A binder for this cupin domain-containing protein from Bacteroidota had to grip a chemically mixed surface. Exposed loops set serines and charged side chains beside a proline and a phenylalanine, while nearby strands contributed more greasy residues. Covering the nonpolar parts meant also finding partners for the polar groups that would lose their water.

The target sequence, which may be one domain of a larger protein: MIRKSVPKQAPQVSAAVDGRTMHSDSRAEAILLTLQPGEEMPMHKNPFDVLFAGIKGEALLVCTDQTMTIIPGETIFVTADEDRAWQNKGQVKAQILVFKILS

The starting design, an 82-residue minibinder: MTEEERRLVEALERAVRELREIRRVYEETGDEEAKYEGVARVFRRMQRRLEEFRRRNPEKSRVVEEKAFEVNEEVRKGVPSI

Predicted starting complex, target first:
């Protein structure tokens, strides 16, 4: 099966910021996270591993003991149970593709 | 449907009910950490079972994958959306 998803038609998730479910099956879920200038995704964790990919702009990932940026083309891998938050401290929209690795 | 498939589907269905009970208990207690720990425990147990099944059965099982998706939907209701 082949399926294309576009952000403006993708279902929104319930979150502090705009999240669009671009793919969801039994093994993985992909969410396009959009942070407008000044927006934050508060500190949270999940019981599965997540791979983040920078798509647009610059965003700040805040972890328990470290802070790092993501820009287009970069990835950050976060294992289960690690606390993190997202912040857009810039003046332009930031977008991160969130890959939840469920199996 | 094979017997191995049937057994796993039944375990996944029980996991769905267990996840719902965890959220029901959370509605009464407000204990966020207990909810997260319970959800994580059920999720990890089921993922381990699914990995073993998929290794033994490399062809995709529609019935198993459909129930696994239902488990994941219940997990998402008990943890942050992103």
């Amino acid at each position: 099966m082949i399926r294309k998803s576009v952000p403006k038609q993708a279902p929104q998730v319930s979150a502090a910021v705009d999240g669009r479910t671009m793919h969801s099956d039994s093994r993985a879920e992909a969410i396009l996270l959009t942070l407008q200038p000044g927006e934050e995704m508060p500190m949270h964790k999940n019981p599965f591993d997540v791979l983040f990919a920078g798509i647009k702009g610059e965003a700040l990932l805040v972890c328990t003991d470290q802070t790092m940026t993501i820009i287009p083309g970069e990835t950050i891998f976060v294992t289960a149970d690690e606390d993190r938050a997202w912040q857009n401290k810039g003046q332009v929209k930031a977008q991160i593709l969130v890959f939840k690795i469920l199996s | 449907m094979t017997e191995e498939e049937r057994r796993l589907v039944e375990a996944l269905e029980r996991a769905v009910r267990e996840l719902r009970e965890i959220r029901r208990v959370y509605e009464e207690t407000g204990d966020e950490e207990a909810k997260y720990e319970g959800v994580a425990r059920v999720f990890r147990r089921m993922q381990r079972r699914l990995e073993e099944f998929r290794r033994r059965n490399p062809e995709k099982s529609r019935v198993v994958e459909e129930k696994a998706f239902e488990v994941n939907e219940e997990v998402r209701k008990g943890v942050p959306s992103i």

Every structure and binding effect described here was computed, and none of these binders was made or tested in a lab.

The starting binder met the target with its second helix, its third helix and a C-terminal tail. Each mutant was built from the best design so far, called the parent, and compared with it. All mutations were in the binder.

The first mutant, R44K + F69E, was predicted to diminish binding. On helix 2, lysine preserved the arginine's salt bridge to target D81 and added contact with target P47. On helix 3, F69 had lain across target S24, D25 and S26, whereas glutamate reached only S26. Less coverage and an acid near target D25 could both have been costly, though the two mutations were not separated.

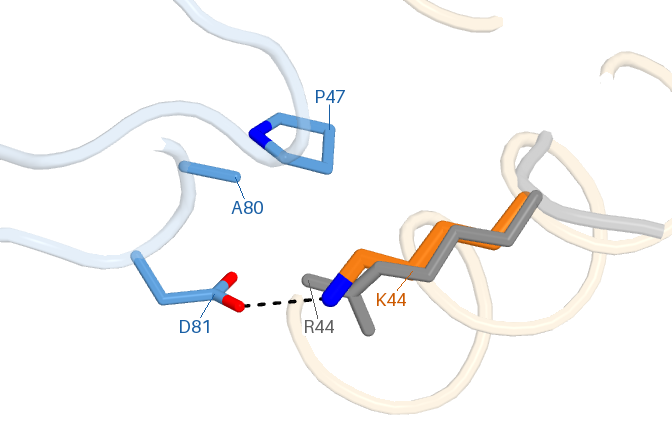
R44K beside target P47, A80 and D81, with the old side chain in gray, the new one in orange and target residues in blue. Each close-up shows one of several predicted models, with close polar atoms joined by dashes; a bond that most other predictions lack is treated as absent in the text.

Q47R was predicted to boost binding. The glutamine on helix 2 had only grazed target L102 and S103, while arginine settled against S103. That serine ends the target chain as modelled, so a long, positive side chain may have suited its terminal carboxylate. This mutant became the parent.

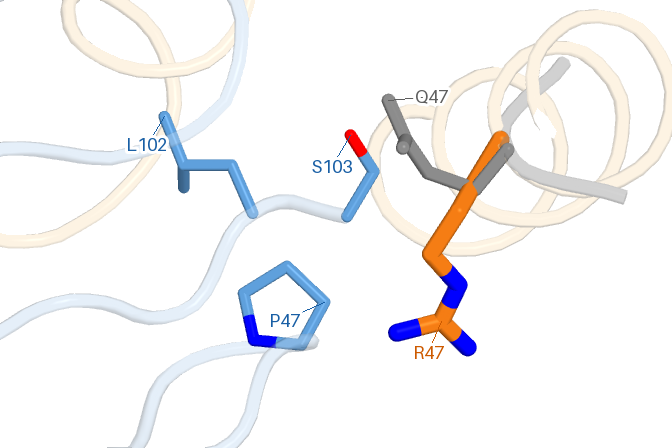
Q47R with target P47, L102 and S103.

R44Q + F69N was expected to hurt. Glutamine traded the salt bridge with target D81 for a hydrogen bond to the backbone of target P47. Asparagine bonded to the backbone of target S26 but left S24 and D25 uncovered. The new hydrogen bonds apparently did not repay the loss of a charge pair and a broad ring.

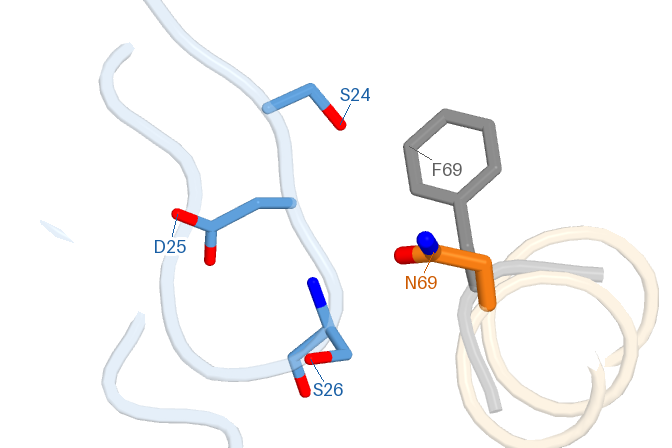
F69N with target S24, D25 and S26.

At the tip of the tail, I82M left predicted binding about the same. Isoleucine had nestled among target V13, A15, L33 and M41. Methionine kept the latter two and exchanged V13 and A15 for G19 and I31, while its backbone held on to target H44 and N46 and also bonded to R84. This greasy pocket seemed to accept either shape, and the parent kept its isoleucine.

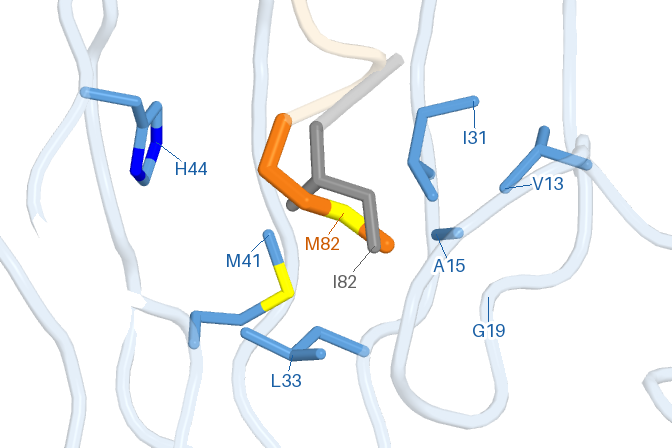
I82M among target V13, A15, G19, I31, L33, M41 and H44.

Predicted binding fell sharply with E33F + Y36I, both on helix 2. Binder E33 had merely brushed target K45, but Y36 had rested along target K45, N46 and P47, hydrogen bonding to the N46 backbone and to the target's D81. The mutant could not be placed on the target with confidence, so there were no new contacts to interpret.

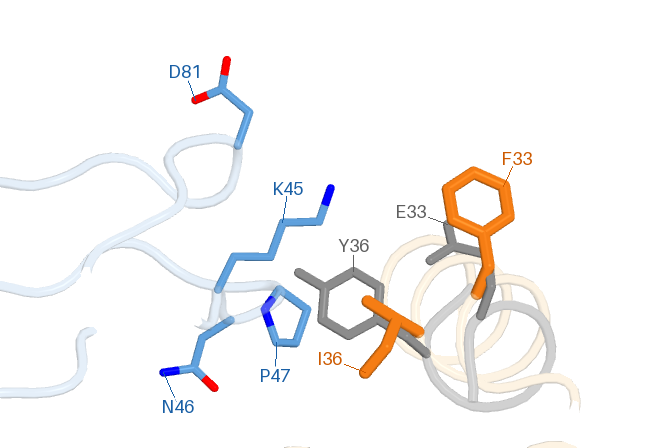
Y36I and E33F with target K45, N46, P47 and D81.

A40L + S81Y was also expected to hurt badly. On helix 2, leucine touched target P47 as alanine had. In the tail, tyrosine kept the backbone bond to target K100 but gave up the serine's contact with target V13 and its hydrogen bond to the S14 backbone. It leaned instead on target H44, which binder P80 no longer touched. Either larger side chain might have crowded its site.

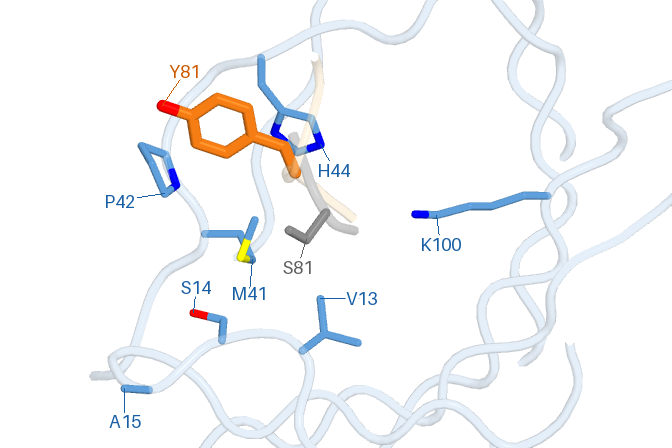
S81Y with target V13, S14, A15, M41, P42, H44 and K100.

Y36T, on its own, was predicted to diminish binding greatly. Threonine scarcely reached target K45, and the tyrosine's hydrogen bonds to target N46 and D81 were gone. Binder V79 also came away from target P47. Threonine has a hydroxyl too, but it presumably needed the ring's length to deliver that group and the ring's face to cover the loop.

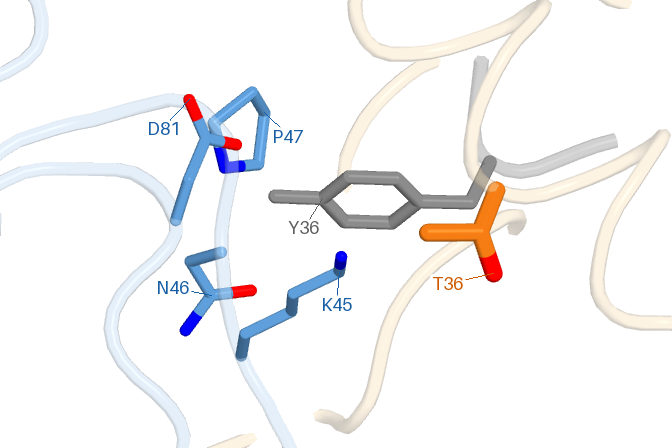
Y36T with target K45, N46, P47 and D81.

R47L was expected to weaken binding. Leucine still lay against target S103, although binder R54 lost its hydrogen bond to that residue. Touching the serine was evidently not enough, which supported the idea that the arginine's charge or polar tip mattered.

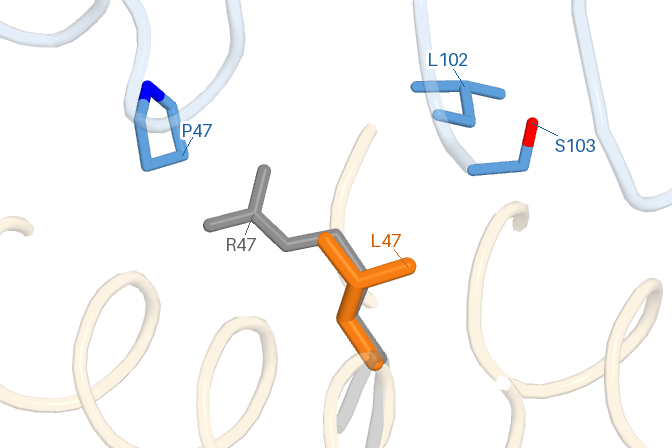
R47L with target P47, L102 and S103.

For F43W + V75R, the prediction was a large loss of binding. Tryptophan on helix 2 covered the same target residues as phenylalanine: P47, F48 and L102. On helix 3, V75 had only skimmed target F48. Arginine pressed against that ring and paired with target E29, but it also brought a positive charge close to target K100. Binder N72, R76 and V79 lost packing against target L102, E29 and P47, respectively, while R54 gained a bond to target S26. The added bulk and charge may have unsettled the neighbors.

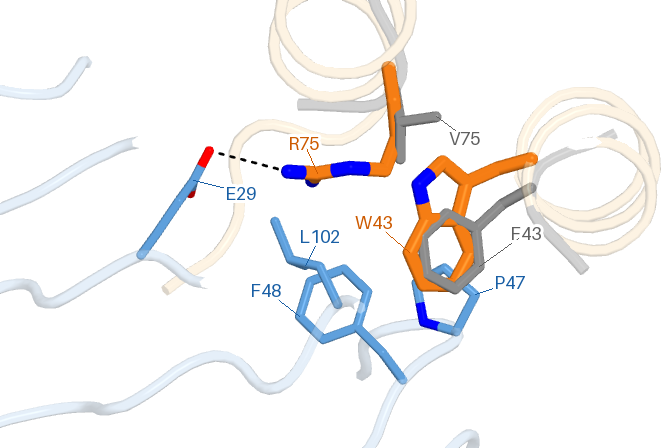
F43W and V75R with target E29, P47, F48 and L102.

F43L + F69M was predicted to diminish binding. Leucine retained target P47 and F48 but missed L102, and methionine retained target D25 and S26 but missed S24. Binder V79 picked up target N46, yet the salt bridge from R44 to target D81 and the packing of R76 on target E29 disappeared. Each replacement covered less surface than the ring before it.

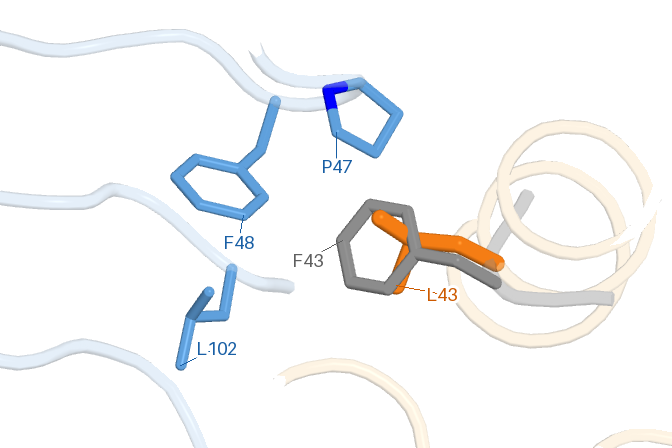
F43L, from the double mutant, with target P47, F48 and L102.

F43L alone was likewise expected to hurt, so F69M was not needed for a loss. Leucine again fell short of target L102. Binder A40 lost touch with target P47, R44 with target D81, and R54 no longer bonded to target S103. The phenylalanine appeared both to span a hydrophobic patch and to help seat the rest of helix 2.

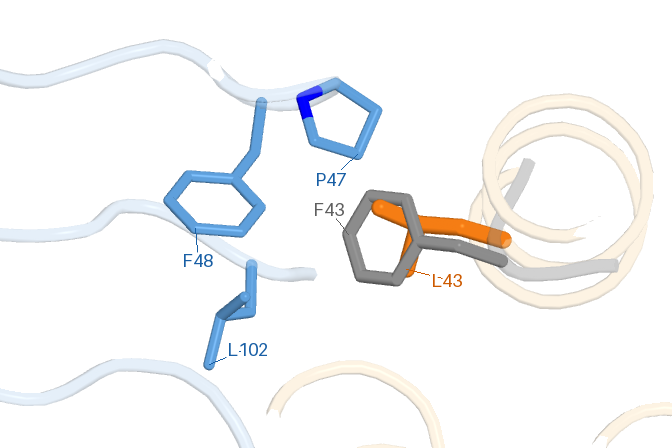
F43L, as a single mutation, with target P47, F48 and L102.

R76G + V79P brought a steep drop in predicted binding. Glycine on helix 3 gave up the arginine's packing and salt bridge with target E29, barely reaching target V13. Proline in the tail made no lasting contact where valine had met target P47. Other contacts shifted too: binder N72 moved its hydrogen bond from the backbone of target S26 to that of D25, and binder S81 left target V13. Glycine loosens a helix and proline restricts a backbone, so the path into the tail may have changed as well.

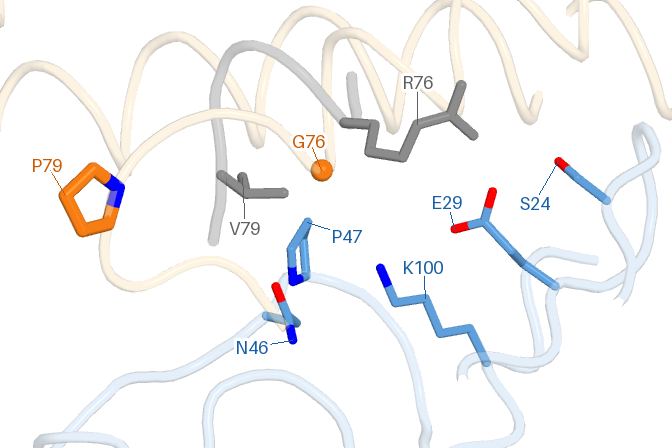
R76G and V79P with target S24, E29, N46, P47 and K100.

F43W + S81F was expected to hurt binding. Tryptophan again preserved the contacts with target P47, F48 and L102. The tail's new phenylalanine kept the backbone bond to target K100 but lost the serine's bond to target S14, and it reached target V13, A15, L33 and M41, the pocket used by I82 in the parent. Binder R47 gained a bond to the backbone of target S103, while A40, R54 and R76 each lost an interaction. More hydrophobic contact at one position did not make a better interface overall.

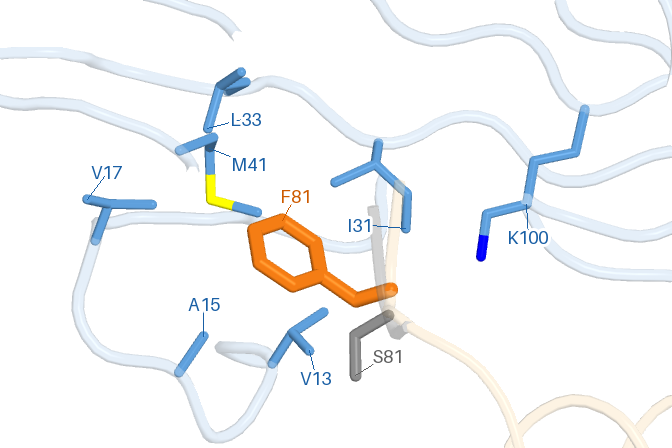
S81F with target V13, A15, V17, I31, L33, M41 and K100.

The small change E65Q, on helix 3, was predicted to diminish binding. In the parent, glutamate packed against and hydrogen bonded to target S26 and formed a salt bridge with target R27. Glutamine hardly touched S26, and a new bond from binder R54 to that serine did not compensate. Since the two side chains are nearly the same shape, the negative charge was probably what counted.

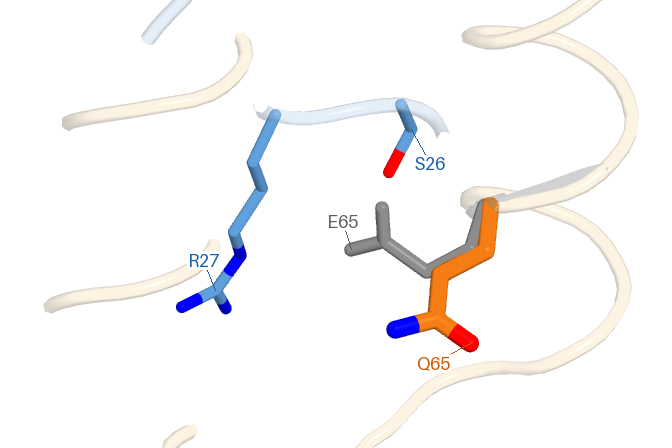
E65Q with target S26 and R27.

Y36K + F43P was expected to hurt severely. It removed both helix 2 rings that had flanked target P47, and no reliable bound arrangement emerged. A proline in mid-helix, unable to donate a backbone hydrogen bond, could also have distorted the binder itself.

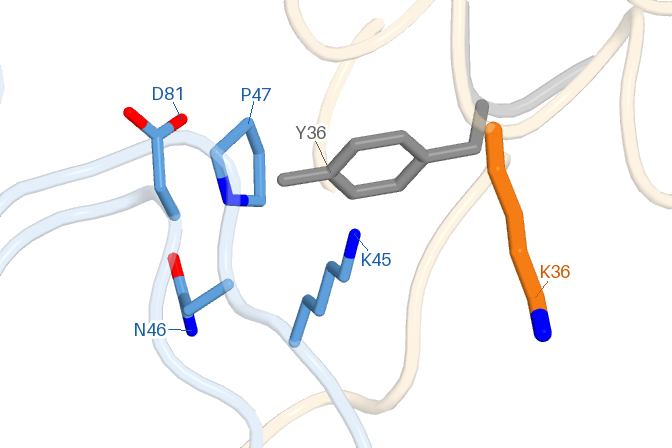
Y36K with target K45, N46, P47 and D81.

With Y36I + E51H, binding was predicted to diminish greatly. Isoleucine kept none of the tyrosine's hold on target K45, N46, P47 and D81. Farther along helix 2, histidine found no steady partner where glutamate had grazed target S103. Binder I82 gained target I31, and R54 lost its bond to target S103. The result resembled that of Y36T, though the histidine's share was unknown.

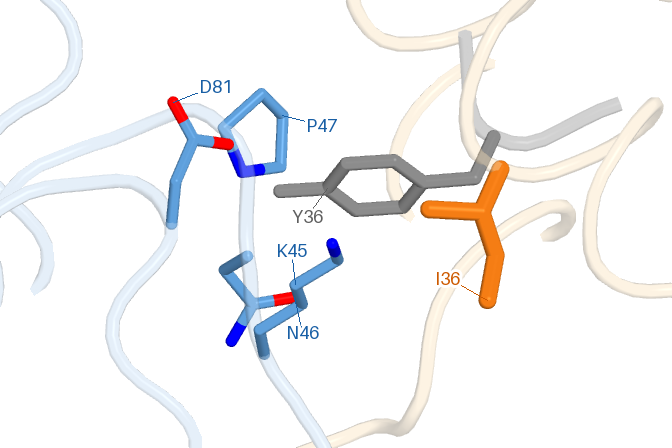
Y36I with target K45, N46, P47 and D81.

A40V was predicted to diminish binding sharply. Both alanine and valine touched target P47, so the contacts did not explain the result. Position 40 lay between binder Y36 and F43 and may have had room for little more than a methyl group, which would also fit the outcome of the mutant carrying A40L.

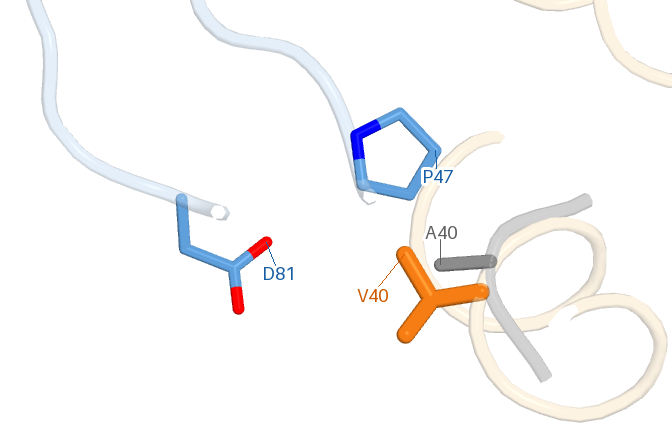
A40V with target P47 and D81.

R44K + E51R was expected to help. As before, lysine kept the salt bridge to target D81 and added packing on target P47. Arginine, replacing a glutamate that had barely met target S103, lay against that residue and hydrogen bonded to its backbone, while binder R54 lost its own bond to S103. Reversing a negative charge near the end of the target chain was a plausible benefit, but neither mutation was tried alone. Both joined Q47R in the new parent.

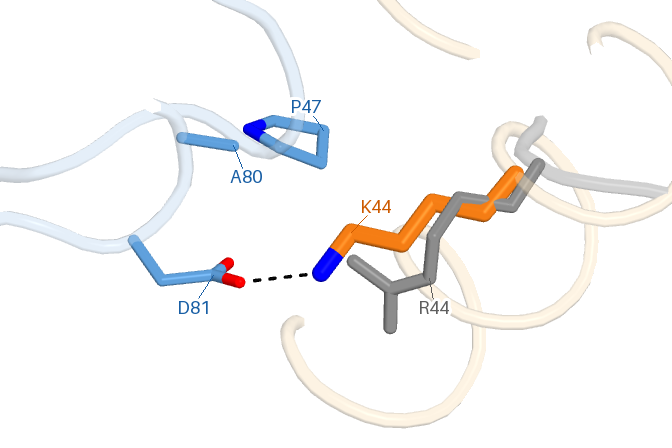
R44K with target P47, A80 and D81.

On that parent, F43T was predicted to diminish binding. Threonine reached target P47 but neither F48 nor L102. Binder K44 lost its packing on target P47, and R51 its bond to the target S103 backbone, although R54 regained a bond to that residue. Like leucine, threonine seemed too small to bridge the patch.

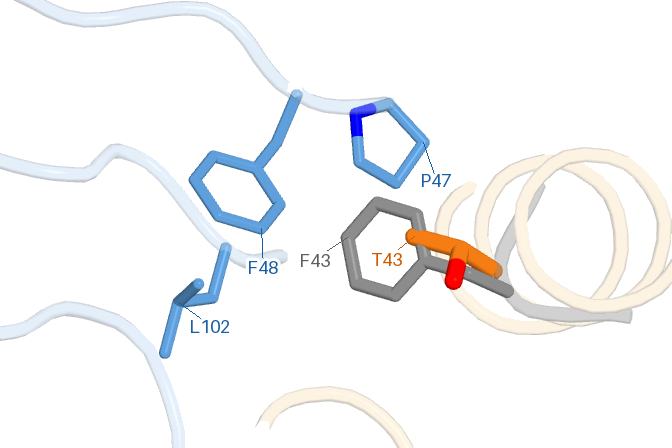
F43T with target P47, F48 and L102.

The best design overall carried R44K + Q47R + E51R. It was predicted to bind better than the starting design, and its interface was modelled with confidence.

Its sequence: MTEEERRLVEALERAVRELREIRRVYEETGDEEAKYEGVARVFKRMRRRLREFRRRNPEKSRVVEEKAFEVNEEVRKGVPSI

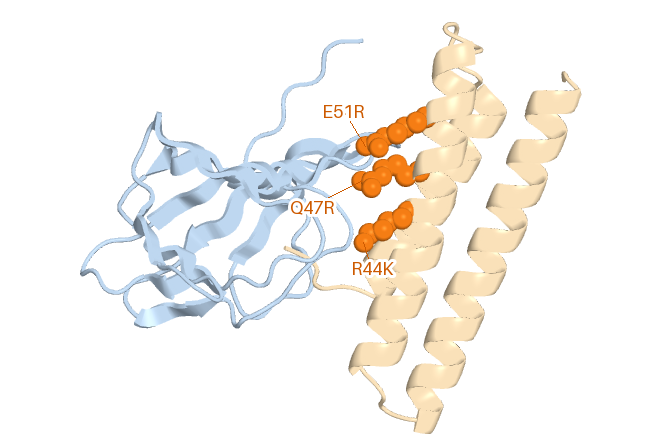
The final complex, with the target in pale blue, the binder in pale orange and side chains that differ from the start as orange spheres.

The predictions favored a binder that surrounded target P47 with well-fitted side chains: tyrosine at 36 to cover the loop and bond to target N46 and D81, a small alanine at 40, and phenylalanine at 43 to reach target F48 and L102. Around that core they favored complementary charges, with a basic residue at 44 for target D81, glutamate at 65 for target R27, and arginines at 47 and 51 by target S103. The support was clearest for 47 and 65, which were changed singly, and any attraction to the chain's end might not carry over to a longer target protein.

The tail accommodated isoleucine or methionine at 82. Binder F69 over target S24 to S26, R76 against target E29, V79 on target P47 and the small S81 also looked worth keeping, though they were changed only in pairs. The changes to avoid, by these predictions, were smaller side chains in place of the interface rings, extra bulk at 40 and loss of the charge at 47 or 65, with more tentative warnings against aromatics at 81, a positive charge at 75, and new glycines or prolines in the contacting segments.